Antibody Fv substitutions against a RelE/StbE family toxin

The target is a bacterial type II toxin-antitoxin system mRNA interferase toxin of the RelE/StbE family.

Target sequence: MEMLQLIDRKAQDILADPYRFKPLRKPLQNKRRVHVGGSFVLIYEINEKEKIVTLVDFDHHDNIYQI

Starting Fv, numbered sequentially along each chain: VH: QVQLQESGPGLVKPSETLSLTCTVSGGSIRRGFDVRGWIRQPPGKGLEWIGSIFLYVTTYYNPSLKSRVTISVDTSKNQFSLKMNSMTAADTAVYYCARNTFYFELGGLFGYSTVFDYWGQGTLVTVSS VL: QSALTQPPSVSGAPGQRVAISCTGSSANIKGYGVVHWYQQLPRTAPKLLIYGNSYRASGVPDRFSGSQSGTSASLVITGLQPEDEADYFCQSWDRSTYLAVFGTGTKVTVL

Predicted complex (target, then binder):
Amino acid sequence: MEMLQLIDRKAQDILADPYRFKPLRKPLQNKRRVHVGGSFVLIYEINEKEKIVTLVDFDHHDNIYQI
Amino acid sequence: QVQLQESGPGLVKPSETLSLTCTVSGGSIRRGFDVRGWIRQPPGKGLEWIGSIFLYVTTYYNPSLKSRVTISVDTSKNQFSLKMNSMTAADTAVYYCARNTFYFELGGLFGYSTVFDYWGQGTLVTVSS
Amino acid sequence: QSALTQPPSVSGAPGQRVAISCTGSSANIKGYGVVHWYQQLPRTAPKLLIYGNSYRASGVPDRFSGSQSGTSASLVITGLQPEDEADYFCQSWDRSTYLAVFGTGTKVTVL
């Protein structure tokens, strides 16, 4: 439950300025990353046409780049 | 594209435990952000949300079912599961698994929300002796 | 947890307009103001139709529209077609409790 509250607060930061946080490297540059709680990373996408942000992935930074 | 498929027994005896599995294909169960849910529909009736699991560890259940429901995820098998104890004839229904996507509007006032954007085909579970 | 209230059925002739209401308590809808709509064709799984009150899901014709005001939401079908004969469910989601609630469902009949 506490982690979901951290995500919610970070989602408010994204809402205020969705371009504030860095894009991922190619070929994933349409996705952006932001740190949550120090050790976790939230990945999101911006759909400019629809004016929608989709929250795509969330995990510990050691795990987030493993596919 | 993501596809969901329910599997499990179609017949359960009264008082026994239902165990269903949902297998995800066309994409992996991601560790962080897919919300996975179970919804049921008694024949000829409406939809009832059973519960959902967020971050593969945090669960939320319909308060009316909470005491007898468990949802879990096996990321290595790309599956999530429903167990429902103490089945009765009233639990006869089509059971659907579904996946949620989290989103929010740019310039919106509501914060993030989630929606069941992918549904399995459903599996009928009959509770009968 | 009370279901959202919908009329049991509505009907219209081809080409007509029908509207389906979805009414909740302040805890269901007003709490975060977001309602989704699902279409369920006979003997099939539900399919997302409208999300976030008014956004059409991919492939949904523009004759379907949604809106929300106060503790009520509405789905409108204009230019009614025979293939729109289905059950329609609204659904709310509470961001603070993570609970989901479906509406009671509405059967649309095309005359």

All structures and binding effects described here are computed predictions rather than measurements.

The first mutant combines VH F104L with VL Y55T, and predicted binding is about unchanged. In CDR-H3, leucine keeps phenylalanine's hydrophobic contacts and backbone hydrogen bond to target V53, and also reaches target A11. In CDR-L2, threonine gives up packing against target I52 and only grazes E50. The starting design remains the current lead.

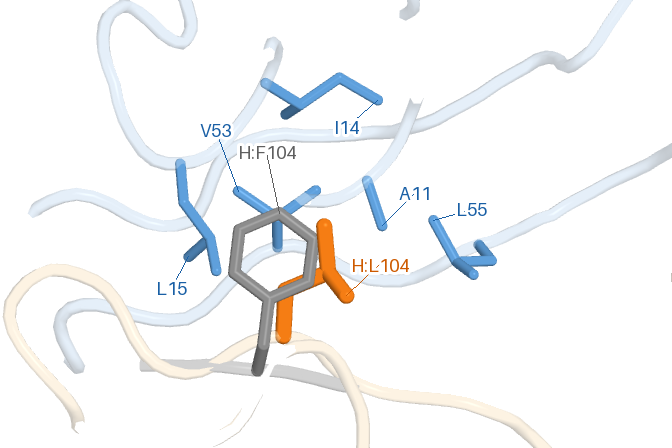
VH F104L, with the old side chain gray, the new one orange, and target A11, I14, L15, V53 and L55 blue. Each close-up shows one of several predicted models, with close polar atoms joined by dashes; the description keeps to bonds found in a majority of the models.

Once VH R30N and VH L55W are introduced, the Fv is predicted to bind neither more tightly nor more weakly. VH position 30 makes no lasting contact either way. Tryptophan in CDR-H2 stays against target F58 and trades target L4 for M3, apparently an even exchange. Neither substitution is kept.

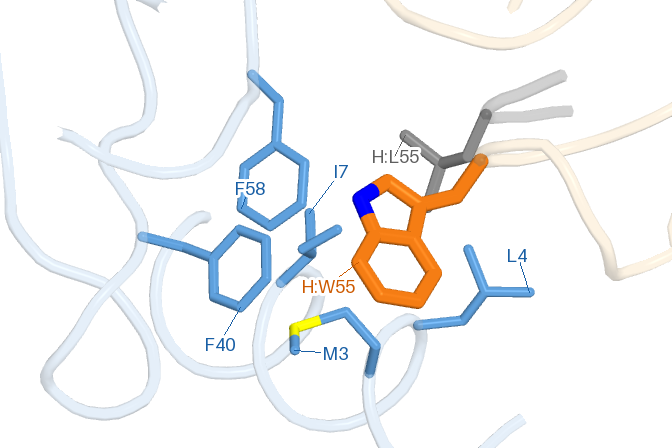
VH L55W beside target M3, L4, I7, F40 and F58.

VH Y60F with VL Y51N leaves an about equally good binder in the prediction, so the current lead stands. Phenylalanine covers target M1 and L4 as tyrosine does, suggesting the hydroxyl is dispensable. The VL framework position loses only a glancing contact with target I52.

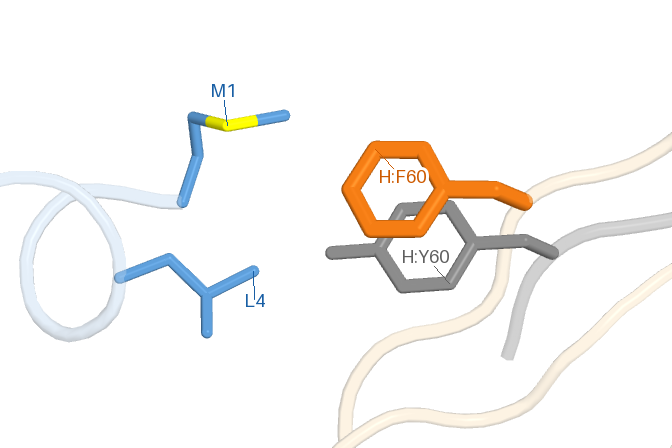
VH Y60F beside target M1 and L4.

Next come VH Y112D and VL Y98D, a predicted regression from the current lead, and both are dropped. The tyrosines lie against target D8 and L4, respectively. The mutant cannot be placed reliably, but carboxylates would plausibly suit neither an acidic neighbour nor a hydrophobic one.

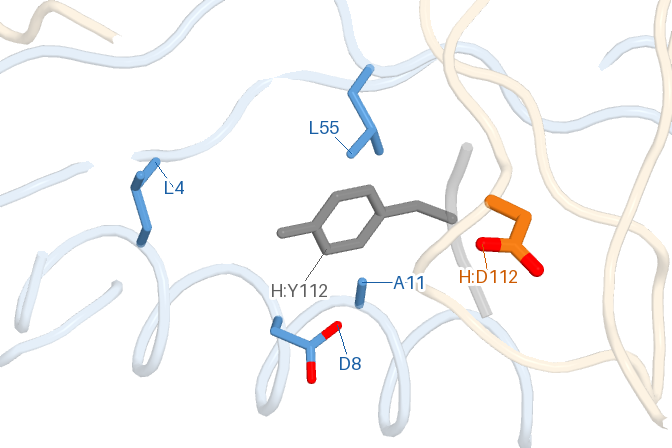
VH Y112D, overlaid on the earlier pose, with target L4, D8, A11 and L55.

Where VH Y103I and VH F104I are made, predicted affinity climbs sharply, and this mutant becomes the current lead. VH I103 still meets target I52. VH I104 holds target I14, L15 and V53, backbone bond included, while exchanging L55 for A11. Beta-branched residues favor an extended backbone and may help CDR-H3 pair with the target strand, though neither substitution can be credited alone.

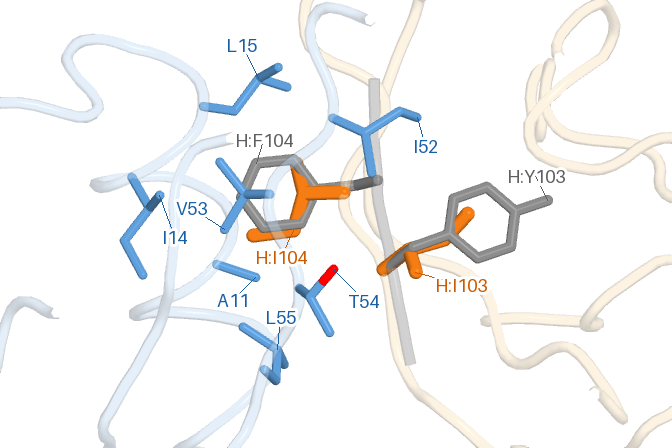
VH Y103I and F104I with target A11, I14, L15, I52, V53 and L55.

VL G52L is tried alone, and the predicted outcome is a decline. Leucine rests on target I52, which glycine hardly reaches, but VH I103 and VH E105 lose their contacts with that residue. It seems to compete with CDR-H3 for the same surface, and glycine stays.

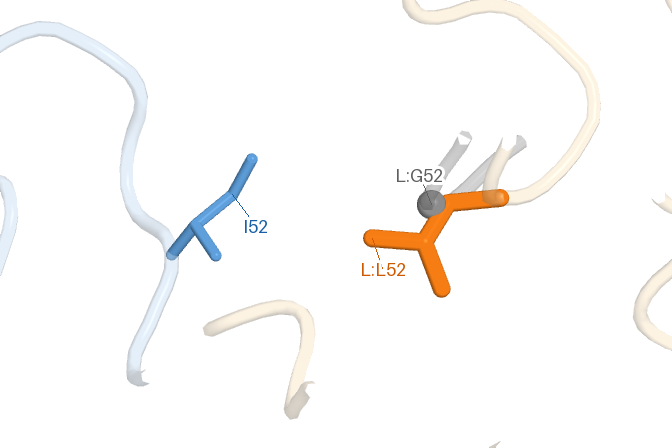
VL G52L beside target I52.

Once VL Y98S is introduced, the modelled Fv becomes a weaker binder. The CDR-L3 tyrosine lies across target L4 and Q5, whereas serine reaches only M1. Lost coverage of the helix is the likely cost, and tyrosine is retained.

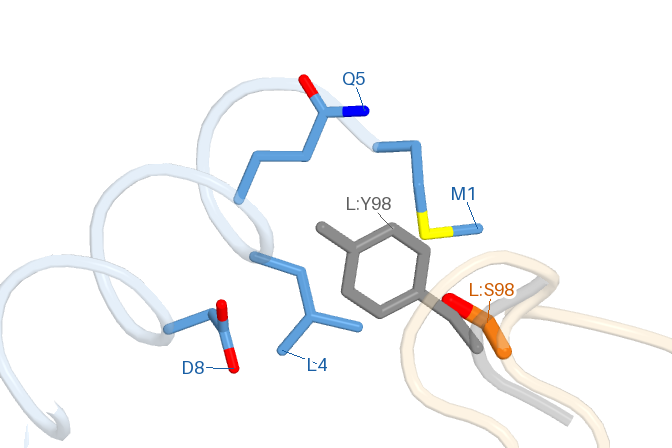
VL Y98S with target M1, L4, Q5 and D8.

VH L106G with VL Y51R leaves a much weaker predicted binder, which is set aside. Glycine keeps the backbone bond to target K51 but loses all of leucine's packing against L15, P18, K51 and V53. Arginine turns a hydrogen bond with target E50 into a salt bridge and meets target I52, which VL Y55 releases. The vacated hydrophobic patch is the likelier culprit, though the pair is not separated.

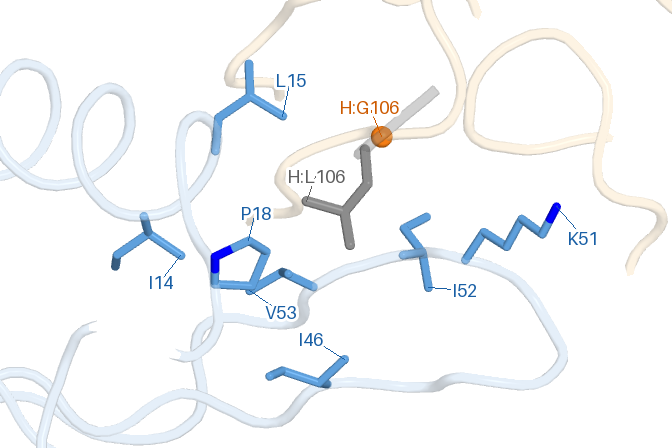
VH L106G with target L15, P18, K51 and V53.

The substitutions VH R30S and VH I104L bring a decline in computed binding and are not kept. Serine loses a marginal contact with target V56. Leucine preserves the backbone bond but no longer reaches target A11. This fits a preference for isoleucine, although the serine may contribute.

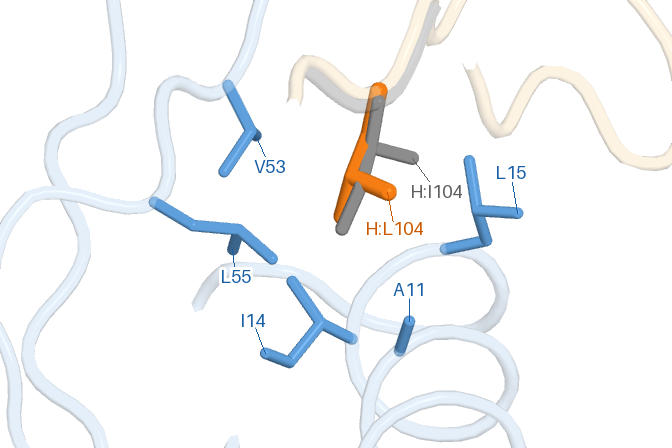
VH I104L among target A11, I14, L15, V53 and L55.

With VH Y60S and VL R95D introduced, the Fv is predicted to bind far more weakly, and the current lead stands. Serine loses the ring's contact with target L4. Aspartate removes the CDR-L3 salt bridge to target D8 and could repel that residue. Both losses fall on the same helix, and either could dominate.

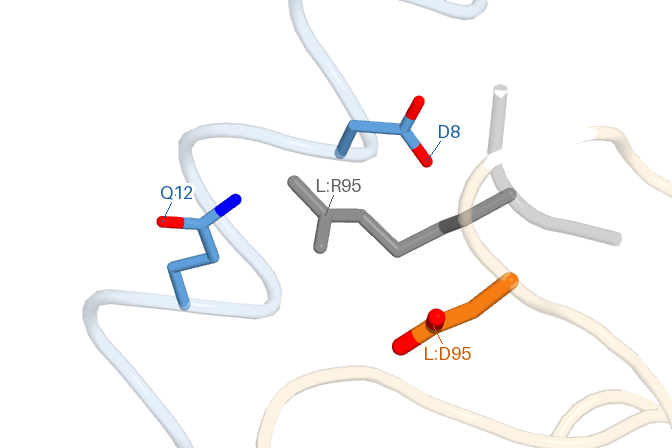
VL R95D with target D8 and Q12.

VL Y55V leaves the Fv a stronger predicted binder and joins the current lead. Valine still sits against target E50 and I52, despite losing tyrosine's hydrogen bond to the E50 backbone. A compact nonpolar group may fit better here, but the contacts do not clearly explain the gain.

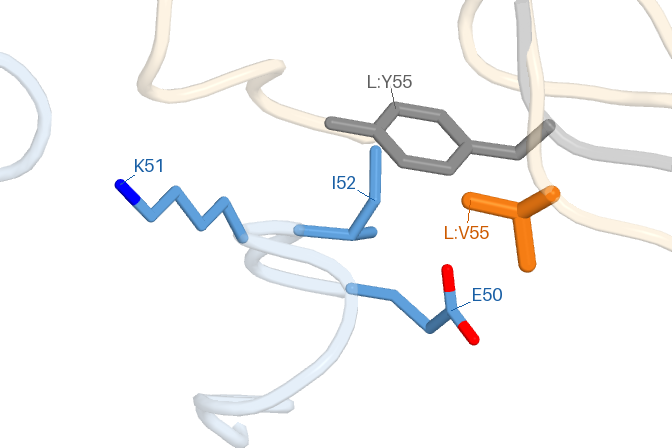
VL Y55V beside target E50, K51 and I52.

For VH T58D, the prediction is essentially no change from the current lead. This CDR-H2 position gives up contact with target L4 and puts a negative charge near target E2. The contacts do not explain why this is tolerated, and threonine stays.

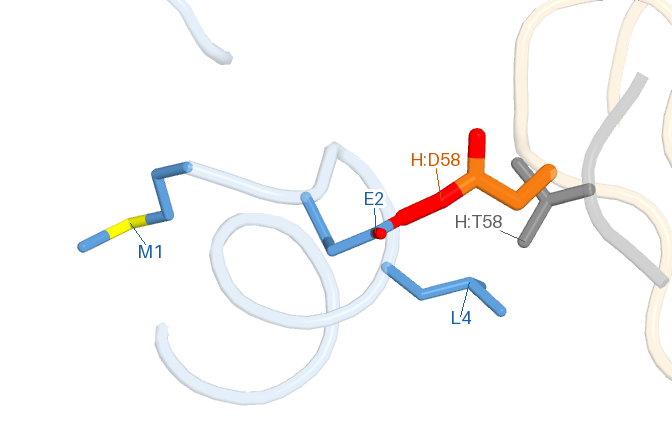
VH T58D with target M1, E2 and L4.

Where VH I104P and VL G52L are made, expected affinity falls steeply, and both are discarded. No dependable pose emerges. Proline lacks an amide hydrogen and probably disrupts the backbone pairing with target V53, while the VL leucine is already unfavorable alone in an earlier lead.

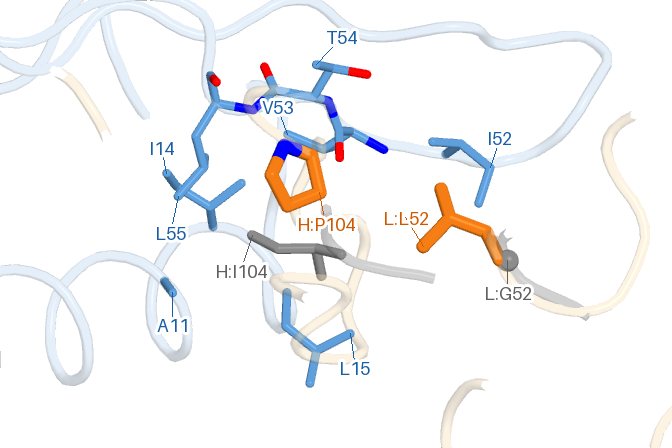
VH I104P and VL G52L, overlaid on the earlier pose, with target A11, I14, L15, I52 and V53.

VH E105V and VH Y112L are made together, and the predicted outcome is an improvement, giving a new current lead. Valine keeps the contact with target I52 while replacing a charge with a beta-branched group. Leucine retains target D8 and A11 and adds L55. Either could help by making CDR-H3 a better match to this largely nonpolar surface.

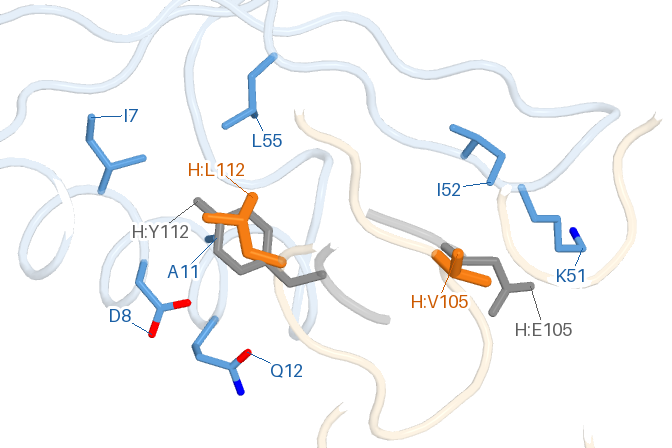
VH E105V and Y112L with target D8, A11, I52 and L55.

Once VH V57T and VL V55I are introduced, modelled binding is about as tight as before, and neither is kept. Threonine releases target M3 and F58, but VH F54 and VH L55 pick them up, which may compensate. Isoleucine meets target E50 and I52 just as valine does.

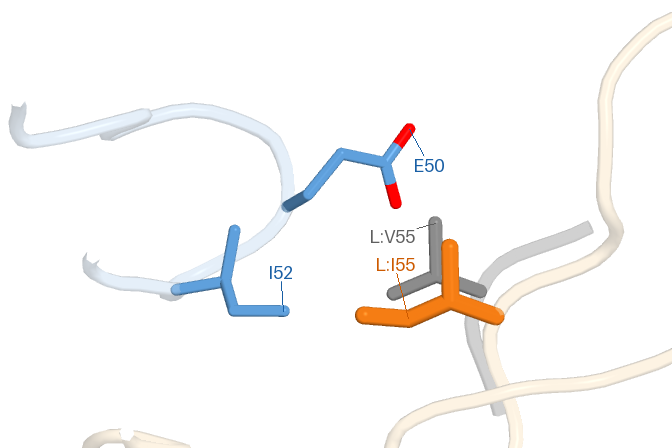
VL V55I beside target E50 and I52.

VH F33A leaves a roughly equal predicted binder and is not carried forward. This CDR-H1 position loses its packing and backbone bond with target F58 but still touches L55, V56 and D57. New contacts, including a hydrogen bond from the VH G32 backbone to target D57, may offset the missing ring.

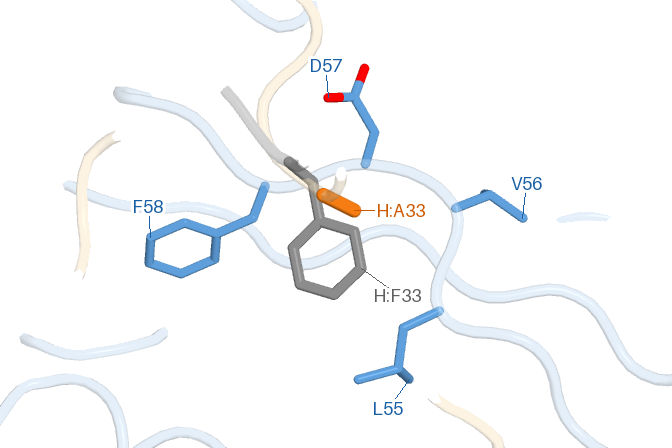
VH F33A along target L55, V56, D57 and F58.

VH F102W with VH I103S is a large predicted regression from the current lead, and both are dropped. Tryptophan keeps the packing and backbone bond with target L55 and adds L4, while serine merely brushes the strand where isoleucine rests on target I52. Losing that hydrophobic, strand-favoring residue is a plausible cause, though tryptophan's bulk may also matter.

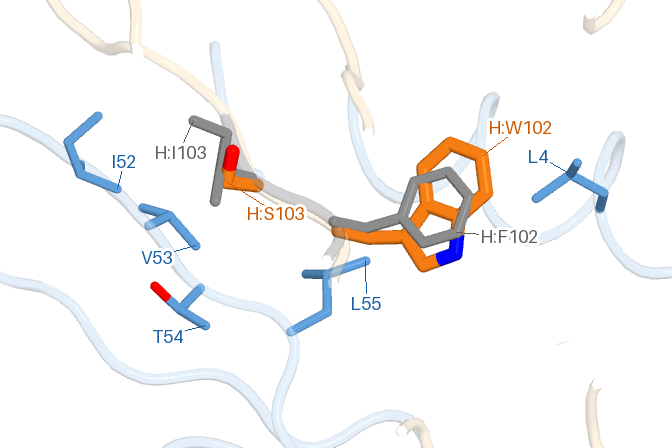
VH F102W and I103S with target L4, I52, V53, T54 and L55.

Where VH L109M is made, predicted affinity is roughly preserved. Both side chains only skim target L15, so this CDR-H3 position probably contributes little directly. Leucine stays.

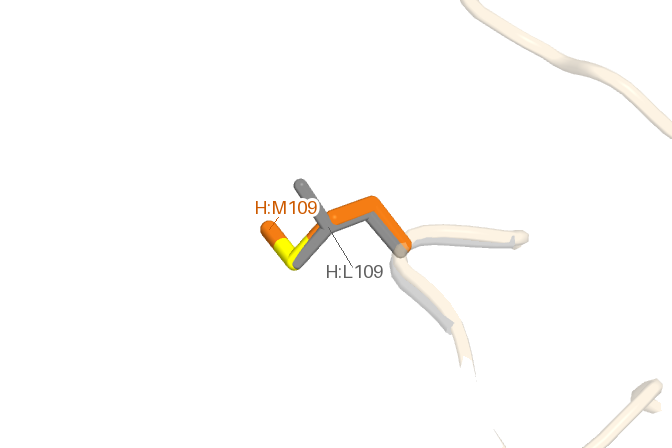
VH L109M, with no target residue near enough to draw.

The best design overall carries VH Y103I, F104I, E105V and Y112L with VL Y55V. It is predicted to bind far better than the starting Fv, through a confidently modelled interface.

Final Fv: VH: QVQLQESGPGLVKPSETLSLTCTVSGGSIRRGFDVRGWIRQPPGKGLEWIGSIFLYVTTYYNPSLKSRVTISVDTSKNQFSLKMNSMTAADTAVYYCARNTFIIVLGGLFGLSTVFDYWGQGTLVTVSS VL: QSALTQPPSVSGAPGQRVAISCTGSSANIKGYGVVHWYQQLPRTAPKLLIYGNSVRASGVPDRFSGSQSGTSASLVITGLQPEDEADYFCQSWDRSTYLAVFGTGTKVTVL

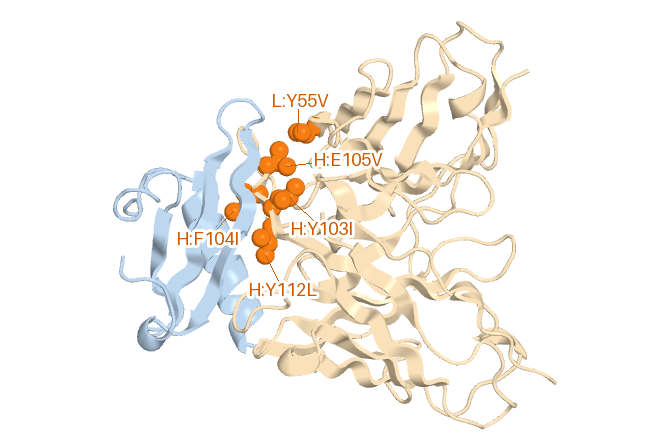
The final complex, with the target pale blue, the Fv pale orange and the substituted side chains as orange spheres.

The predictions favor a hydrophobic CDR-H3 running along the target strand, with VH F102, I104 and L106 making backbone bonds to target L55, V53 and K51. Beta-branched aliphatic residues appear to suit VH 103 to 105, alongside leucines at VH 106 and 112, though this evidence comes from paired substitutions. On the target's first helix, the favored arrangement keeps VL R95 against target D8, and aromatic rings at VL 98 and VH 60 over target L4. Near target I52, it has valine or isoleucine at VL 55 and glycine at VL 52. VH 33, 57, 58 and 109 look more forgiving.

The predictions argue against proline in the paired strand, cutting VH 103, VH 106 or VL 98 down to a small residue, adding bulk at VL 52, and placing acidic side chains near target D8.